# Designing a nanobody against a YlbF family regulator

The target is a YlbF family regulator from Streptococcus, possibly just one domain of the protein. The binding site is a helical surface where hydrophobic side chains lie among charged and polar ones. The binder is a 122-residue nanobody.

Target sequence: MTTYEQALSQLKELLSQHDTIQSFKEAQAKIEQLPDLTENVIAMKSYQQKAVLMQKLDKPQASEDNAHASQQLKDSLDELPIVQDYRRQMQDASDLLSHITKRIEDQINKELSNGK

Starting nanobody: QVQLVESGGGLVQPGGSLRLSCAASGFSLVTYRMGWYRQAPGKQRELVARFPFFEDDNYADSVKGRFTISGDNAKNTVYLQMNSLKPEDTAVYYCNAEALPFSEDEDEYKYWGQGTQVTVSS

Computed backbone of the complex, before any changes:
């Protein structure tokens, strides 16, 4: 009961030490130090939900006003370097995981073929 | 230490509404991917709604238009507003937080609450 579980544990430890994963963790930590950023994300989502509600209540001007407020926050957030950096680091971490998952799948398929 | 405490479950009639709350401690809402899952008797746990950082909220097809996920940064709390409830929505609802984008499966990077029961019955 040790072969695949030990290999997986070693892989998780190596991944946790990988520069790409550490850079993503650092980007997360920077975001966590900015509570105003959290407030803006929540407000953006709240405005979008209010726009949907006002549409259902047949209040098209109120719906449009809330949609505009949401879009202004979204545009402001998308322009922040710290948000752009976070997204880049997340994409790099995701790409690393995808490559490693594929190599594990290839090795498993190879061993299954050998096990006839 | 990350902790998640759900509340707001209960018994409700079909067509009714409930609001679930998940109070979090030990982290910021923005850096964890918050979500709600549910598990009905005899079924596997399934995603209901997810509150991803900087992305649109995500919902299971079966709840779109009826359920809304939201957050309150001051209270470090995520909510699930459930409207137009159906008997099929009966389940234990679990709050979830994920720390890393590739932690799809294991305990070290996923945190779960103890669950809150929602029962939709006449």
């Amino acid at each position: 009961m040790t072969t695949y579980e030990q290999a997986l544990s070693q892989l998780k430890e190596l991944l946790s030490q990988h520069d790409t994963i550490q850079s993503f963790k650092e980007a997360q930590a920077k975001i966590e130090q900015l509570p105003d950023l959290t407030e803006n994300v929540i407000a953006m989502k709240s405005y979008q939900q209010k726009a949907v509600l006002m549409q259902k209540l047949d209040k098209p001007q109120a719906s449009e006003d809330n949609a505009h407020a949401s879009q202004q926050l979204k545009d402001s957030l998308d322009e922040l370097p710290i948000v752009q950096d976070y997204r880049r680091q997340m994409q790099d971490a995701s790409d690393l995981l995808s490559h490693i998952t594929k190599r594990i799948e290839d090795q498993i398929n190879k061993e299954l073929s050998n096990g006839k | 230490q990350v902790q998640l405490v759900e509340s707001g479950g209960g018994l409700v009639q079909p067509g009714g509404s409930l609001r679930l709350s998940c109070a979090a401690s030990g982290f910021s809402l923005v850096t964890y991917r918050m979500g709600w899952y549910r598990q009905a008797p005899g079924k596997q746990r399934e995603l209901v709604a997810r509150f991803p950082f900087f992305e649109d909220d995500n919902y299971a097809d079966s709840v779109k238009g009826r359920f809304t996920i939201s957050g309150d940064n001051a209270k470090n709390t995520v909510y699930l507003q459930m409207n137009s409830l159906k008997p099929e929505d009966t389940a234990v609802y679990y709050c979830n937080a994920e720390a890393l984008p590739f932690s799809e499966d294991e305990d070290e990077y996923k945190y779960w609450g103890q669950g809150t029961q929602v029962t939709v019955s006449s």

All structures and binding effects here are model predictions, not experimental findings. Numbering runs sequentially along each chain, without an antibody scheme. In each round, a script makes swaps in the template, the best nanobody so far, and the variant is compared with it.

## The CDR1 edge and the CDR2 contacts

Round 1 swaps V to I at position 30 in CDR1, plus P to Q at position 101 and Y to F at position 109 in CDR3. V30 rests on target I31 and T38, P101 lies against target M90, and Y109 has no stable partner. The variant ranks worse. The binder shifts, and I30 additionally reaches target E32 and L37, while Q101 and F109 make no lasting contact. Losing the nonpolar contact at 101 may matter, but the swaps cannot be separated.

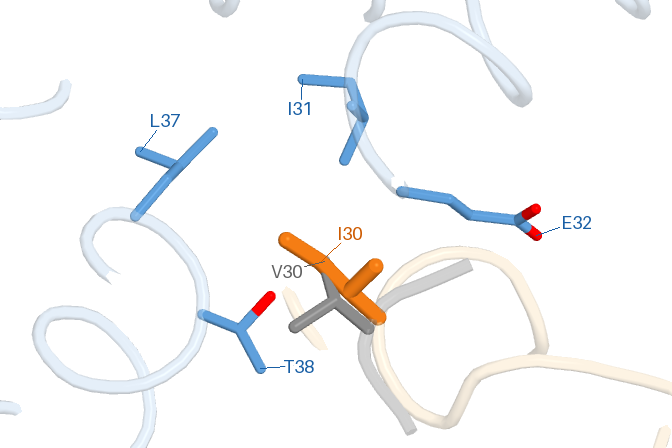
V to I at position 30 beside target I31, E32, L37 and T38, with the old side chain gray, the new one orange and target residues blue. The close-ups each come from a single predicted structure, whose polar contacts are dashed; only those that persist from model to model count as bonds in the text.

Round 2 swaps F to Y at position 53 in CDR2, where the ring sits against target I31 and Y86. The modelled interface deteriorates. The binder moves, and Y53 only grazes target F24 and L97. The added hydroxyl probably suits this hydrophobic setting poorly.

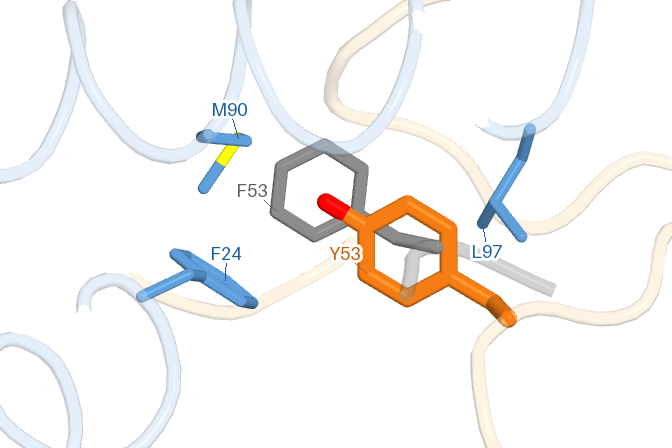
F to Y at position 53 near target F24, M90 and L97, with the old binder overlaid on the new pose.

Round 3 swaps S to G at position 28 and V to E at position 30. S28 touches target E32, and V30 meets target I31 and T38. The calculation strongly disfavors the pair, and no reliable binding arrangement emerges. One plausible cause is an acid placed beside hydrophobic I31 and acidic E32, though glycine may also loosen the loop.

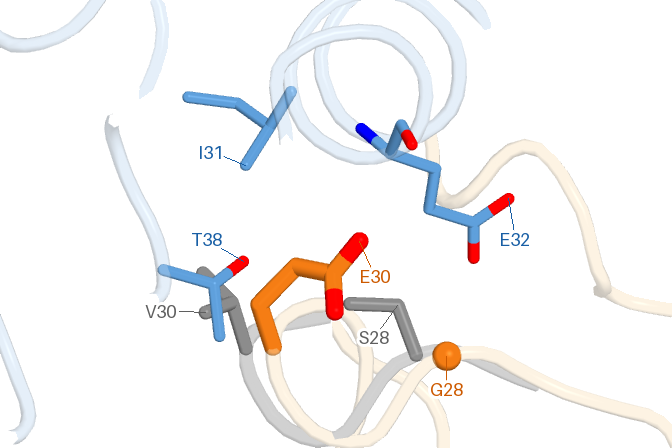
V to E at position 30 and S to G at position 28, overlaid on the earlier pose near target I31, E32 and T38.

Round 4 swaps D to Q at position 57, a CDR2 residue that forms a salt bridge with target K45. The result is inferior by the score. Q57 still touches the lysine but is neutral, suggesting that the charge pairing matters more than contact alone.

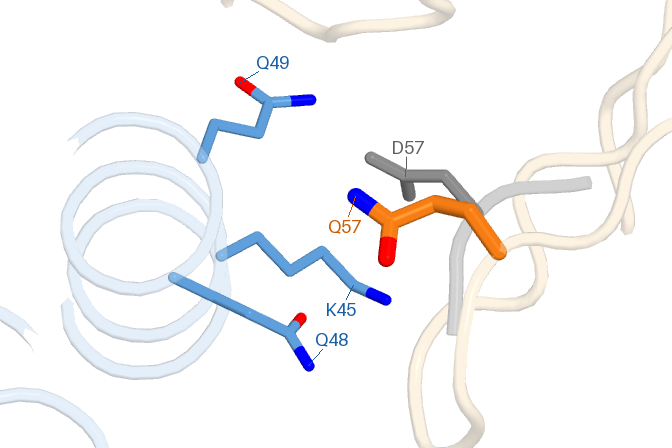
D to Q at position 57 with target K45, Q48 and Q49.

Round 5 swaps F to N at position 53 and L to A at position 100. F53 contacts target I31 and Y86, while L100, in CDR3, leans on target F24. This variant ranks far worse and cannot be placed with confidence. Both swaps remove hydrophobic bulk, a likely cause. The starting design remains the template.

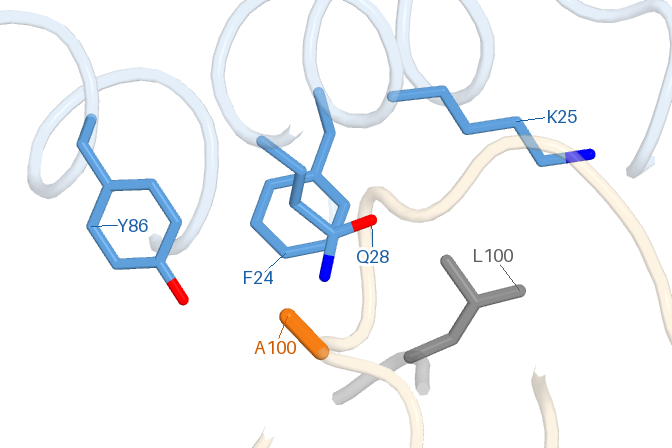
L to A at position 100, overlaid on the earlier pose near target F24, K25, Q28 and Y86.

## The loops around the contact surface

Round 6 swaps E to G at position 104, a CDR3 residue with no steady hold on the target. The calculation favors it, and it becomes the template. G104 has no partner either, and framework N73 lets go of target E39 and I42. The contacts do not explain the gain; extra flexibility or the removal of a charge might.

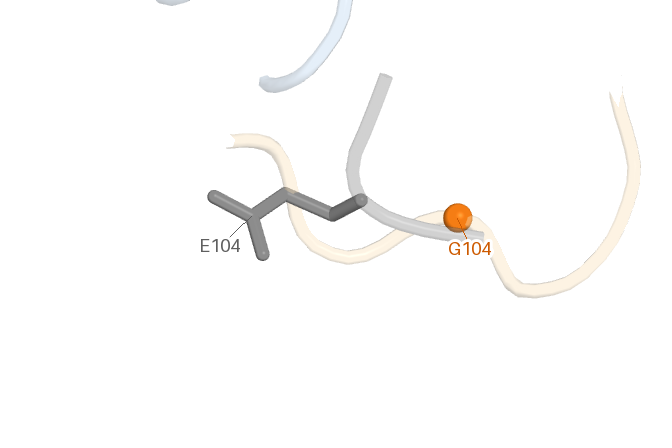
E to G at position 104, with the old binder overlaid on the new pose and no target residue close enough to draw.

Round 7 swaps P to A at position 52, S to T at position 103 and D to S at position 105. The P52 backbone hydrogen-bonds to target K45, S103 brushes target S98, and D105 has no regular contact. The modelled interface improves, and all three swaps enter the template. A52 keeps the backbone bond, while T103 and S105 have no stable partners. Elsewhere, V30 gains contact with target E32, and N73 hydrogen-bonds to target T38. The binder may sit more comfortably, but no single swap can take the credit.

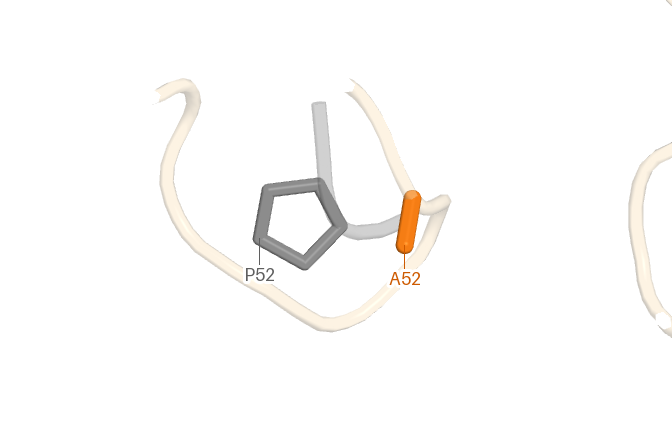
P to A at position 52, with no target residue close enough to draw.

Round 8 swaps T to G at position 31 in CDR1, where the threonine rests against target Q28. The variant is inferior by the score. G31 hardly reaches Q28, and a salt bridge between binder E108 and target K12 disappears. In this loop context, apparently nothing offsets those losses.

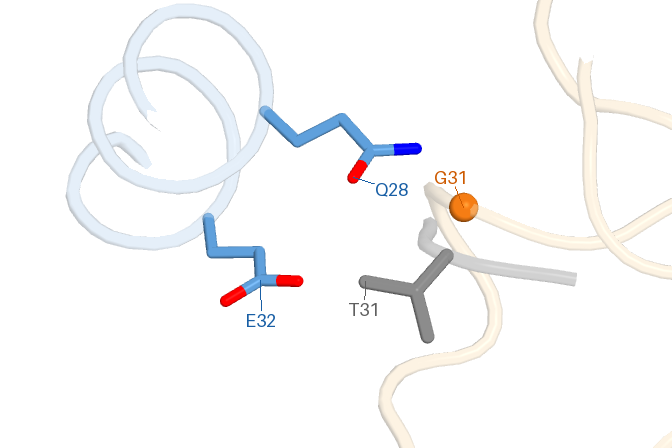
T to G at position 31 beside target Q28 and E32.

Round 9 swaps R to N at position 33, a CDR1 residue without a persistent target contact. It ranks worse. N33 also lacks a partner, but the binder shifts. Although T31 and F54 gain hydrogen bonds, P101 leaves target F24 and A93, and the E108 salt bridge breaks. R33 may support the loop arrangement indirectly.

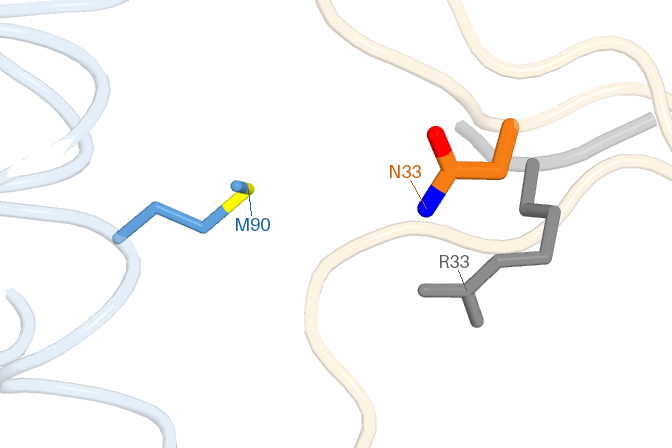
R to N at position 33 near target M90.

## The hydrophobic patches and the K45 region

Round 10 swaps F to R at position 51, F to V at position 102 and T to W at position 103. F51 lies against target K45, F102 meets target L97, and T103 has no steady contact. The calculation disfavors the combination. W103 spreads across target K12, L15, L97 and I100, but V102 scarcely reaches L97, and R51 brings a positive charge close to K45. Repulsion and weaker packing at 102 may outweigh the new contacts.

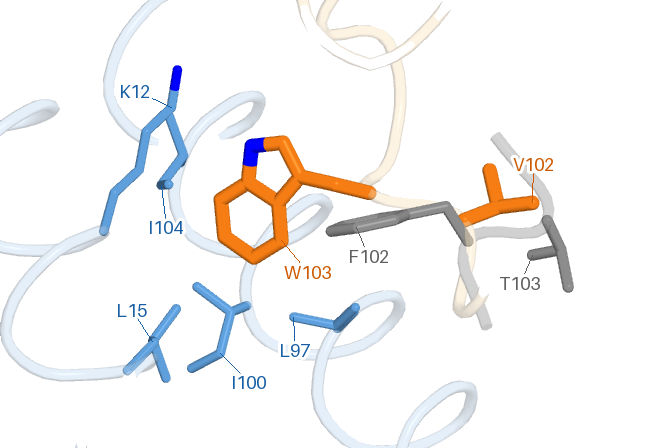
T to W at position 103 and F to V at position 102 near target K12, L15, L97 and I100, with the old binder overlaid on the new pose.

Round 11 swaps V to I at position 30 and D to N at position 57. In the template, V30 touches target I31, E32 and T38, while D57 pairs with target K45 and hydrogen-bonds to Q49. The variant is far inferior by the score, with no dependable placement. Neutralizing 57 is a likely contributor, as in round 4, and the larger I30 may add to the cost.

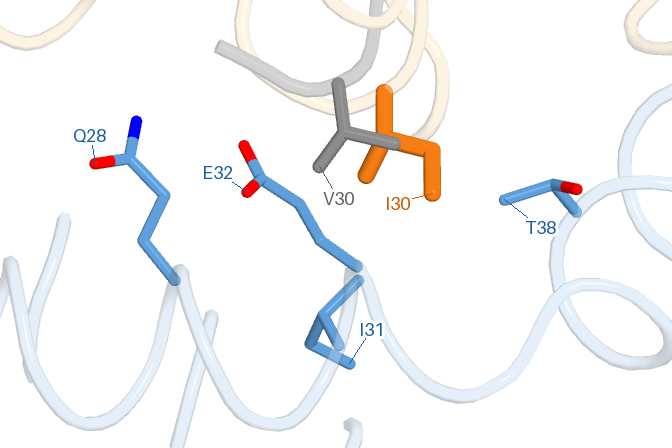
V to I at position 30 with target Q28, I31, E32 and T38.

Round 12 swaps E to S at position 55 in CDR2, whose backbone hydrogen-bonds to target K45. The modelled interface deteriorates sharply. That bond survives and F102 gains contact with target K12, but S28 and V30 lose target E32, and D57 loses target Q49. The acid may help orient the loop near the target's basic residues, though its own contacts do not explain so large a drop.

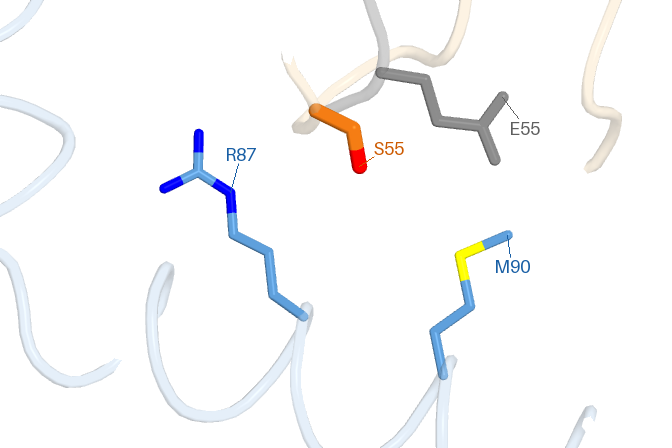
E to S at position 55 near target R87 and M90.

Round 13 swaps V to D at position 30, F to P at position 53 and F to L at position 102. V30 contacts target I31, E32 and T38; F53 by now sits on target T38, V41 and I42; and F102 meets target L97. The set ranks far worse, and its position on the target is uncertain. An acid near E32 and the loss of aromatic rings could each contribute.

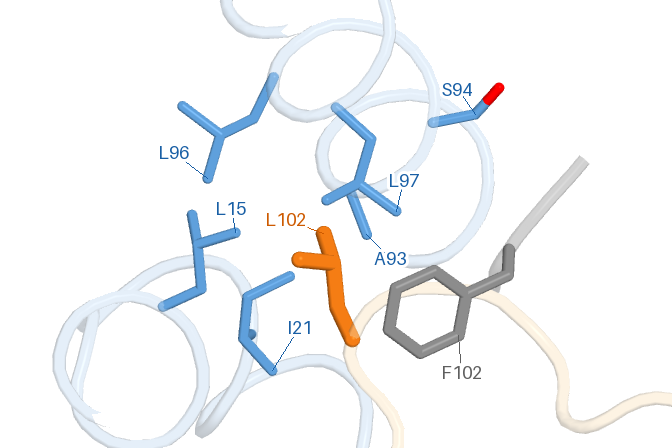
F to L at position 102, overlaid on the earlier pose near target L15, I21, A93 and L97.

Round 14 swaps A to M at position 52 and Y to R at position 109. A52 bonds to target K45 through its backbone, and Y109 skims target K12. The pair is disfavored by the calculation. M52 keeps the bond without adding contacts, and R109 has no partner. Elsewhere, S28 loses target E32, D57 loses Q49 and P101 loses F24. Bulk at 52 or positive charge near K12 may unsettle the fit.

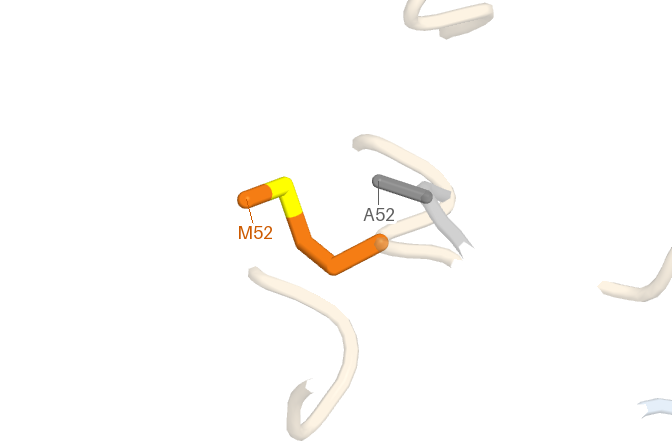
A to M at position 52, with no target residue close enough to draw.

Round 15 swaps V to I at position 30, F to L at position 54 and D to Q at position 57. V30 meets target I31, E32 and T38, and D57 holds target K45 and Q49. F54, in CDR2, nestles among target I31, V41, V83 and Y86. The variant ranks much worse and finds no trustworthy arrangement. Leucine may fill the hydrophobic patch less well, on top of the missing charge at 57.

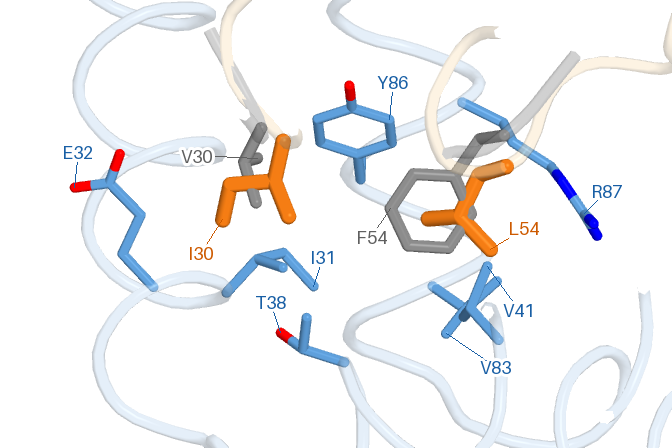
F to L at position 54 and V to I at position 30 among target I31, T38, V41, V83 and Y86.

Round 16 swaps T to N at position 31, F to L at position 51 and F to P at position 54. T31 touches target Q28, F51 touches target K45, and F54 occupies the patch just described. The calculation heavily disfavors this set and cannot settle on a binding mode. Proline at 54 is a reasonable suspect, since it removes the aromatic ring and constrains the backbone, but it is not tested alone.

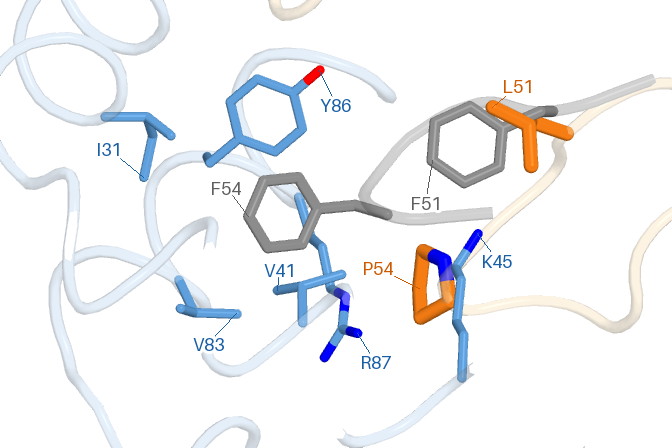
F to P at position 54 and F to L at position 51, overlaid on the earlier pose near target I31, V41, K45, V83 and Y86.

Round 17 swaps T to G at position 31 and P to V at position 101. T31 rests on target Q28, and P101 on target F24, M90, A93 and L97. The pair is superior by the score and becomes the template. G31 only brushes target Q28 and E32, while V101 keeps F24 and A93. F102 gains target K12, and T103 gains I21 and K25, although the L100 contact with F24 and the E108 salt bridge are lost. Since G31 alone ranks worse on the same template, V101 makes the difference in this pairing, perhaps by letting CDR3 settle differently.

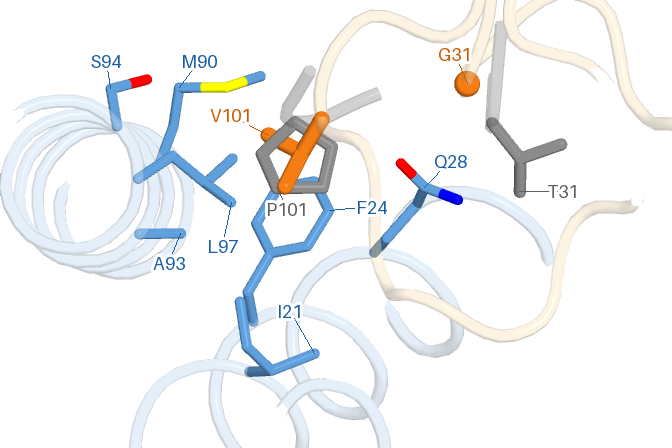
P to V at position 101 and T to G at position 31 with target I21, F24, Q28, M90, A93 and L97.

## The whole interface

The round 17 design is the best overall. It ranks far better than the start and has a confidently predicted interface. It carries G31, A52, V101, T103, G104 and S105.

Final nanobody: QVQLVESGGGLVQPGGSLRLSCAASGFSLVGYRMGWYRQAPGKQRELVARFAFFEDDNYADSVKGRFTISGDNAKNTVYLQMNSLKPEDTAVYYCNAEALVFTGSEDEYKYWGQGTQVTVSS

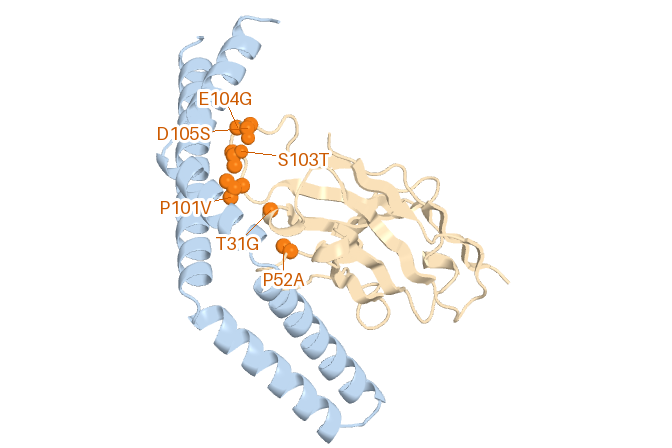
The final complex, with the target pale blue, the binder pale orange and side chains that differ from the start as orange spheres.

The predictions favor a CDR2 that combines hydrophobic packing with charge pairing. Binder F53 covers target T38, V41 and I42, and F54 sits among target I31, V41, V83 and Y86. Target K45 receives a salt bridge from D57, packing from F51 and backbone hydrogen bonds from A52 and E55. Single swaps support keeping F53, the acids at 55 and 57, and R33; the evidence for F51 and F54 comes from combined swaps.

Around that core, the favored design places V30 against target I31 and E32, while framework T68, I69 and N73 engage target Q49 and T38. In CDR3, V101, F102 and T103 cover the surface around target L15, I21, F24 and A93, with flexible glycine at 104. Glycine at 31 is favored only alongside V101.

The predictions argue against a hydroxyl on the ring at 53 and against neutral replacements at 55 or 57. Less directly, they discourage positive charge beside target K45, acids or isoleucine at 30, and smaller side chains in place of the interface phenylalanines.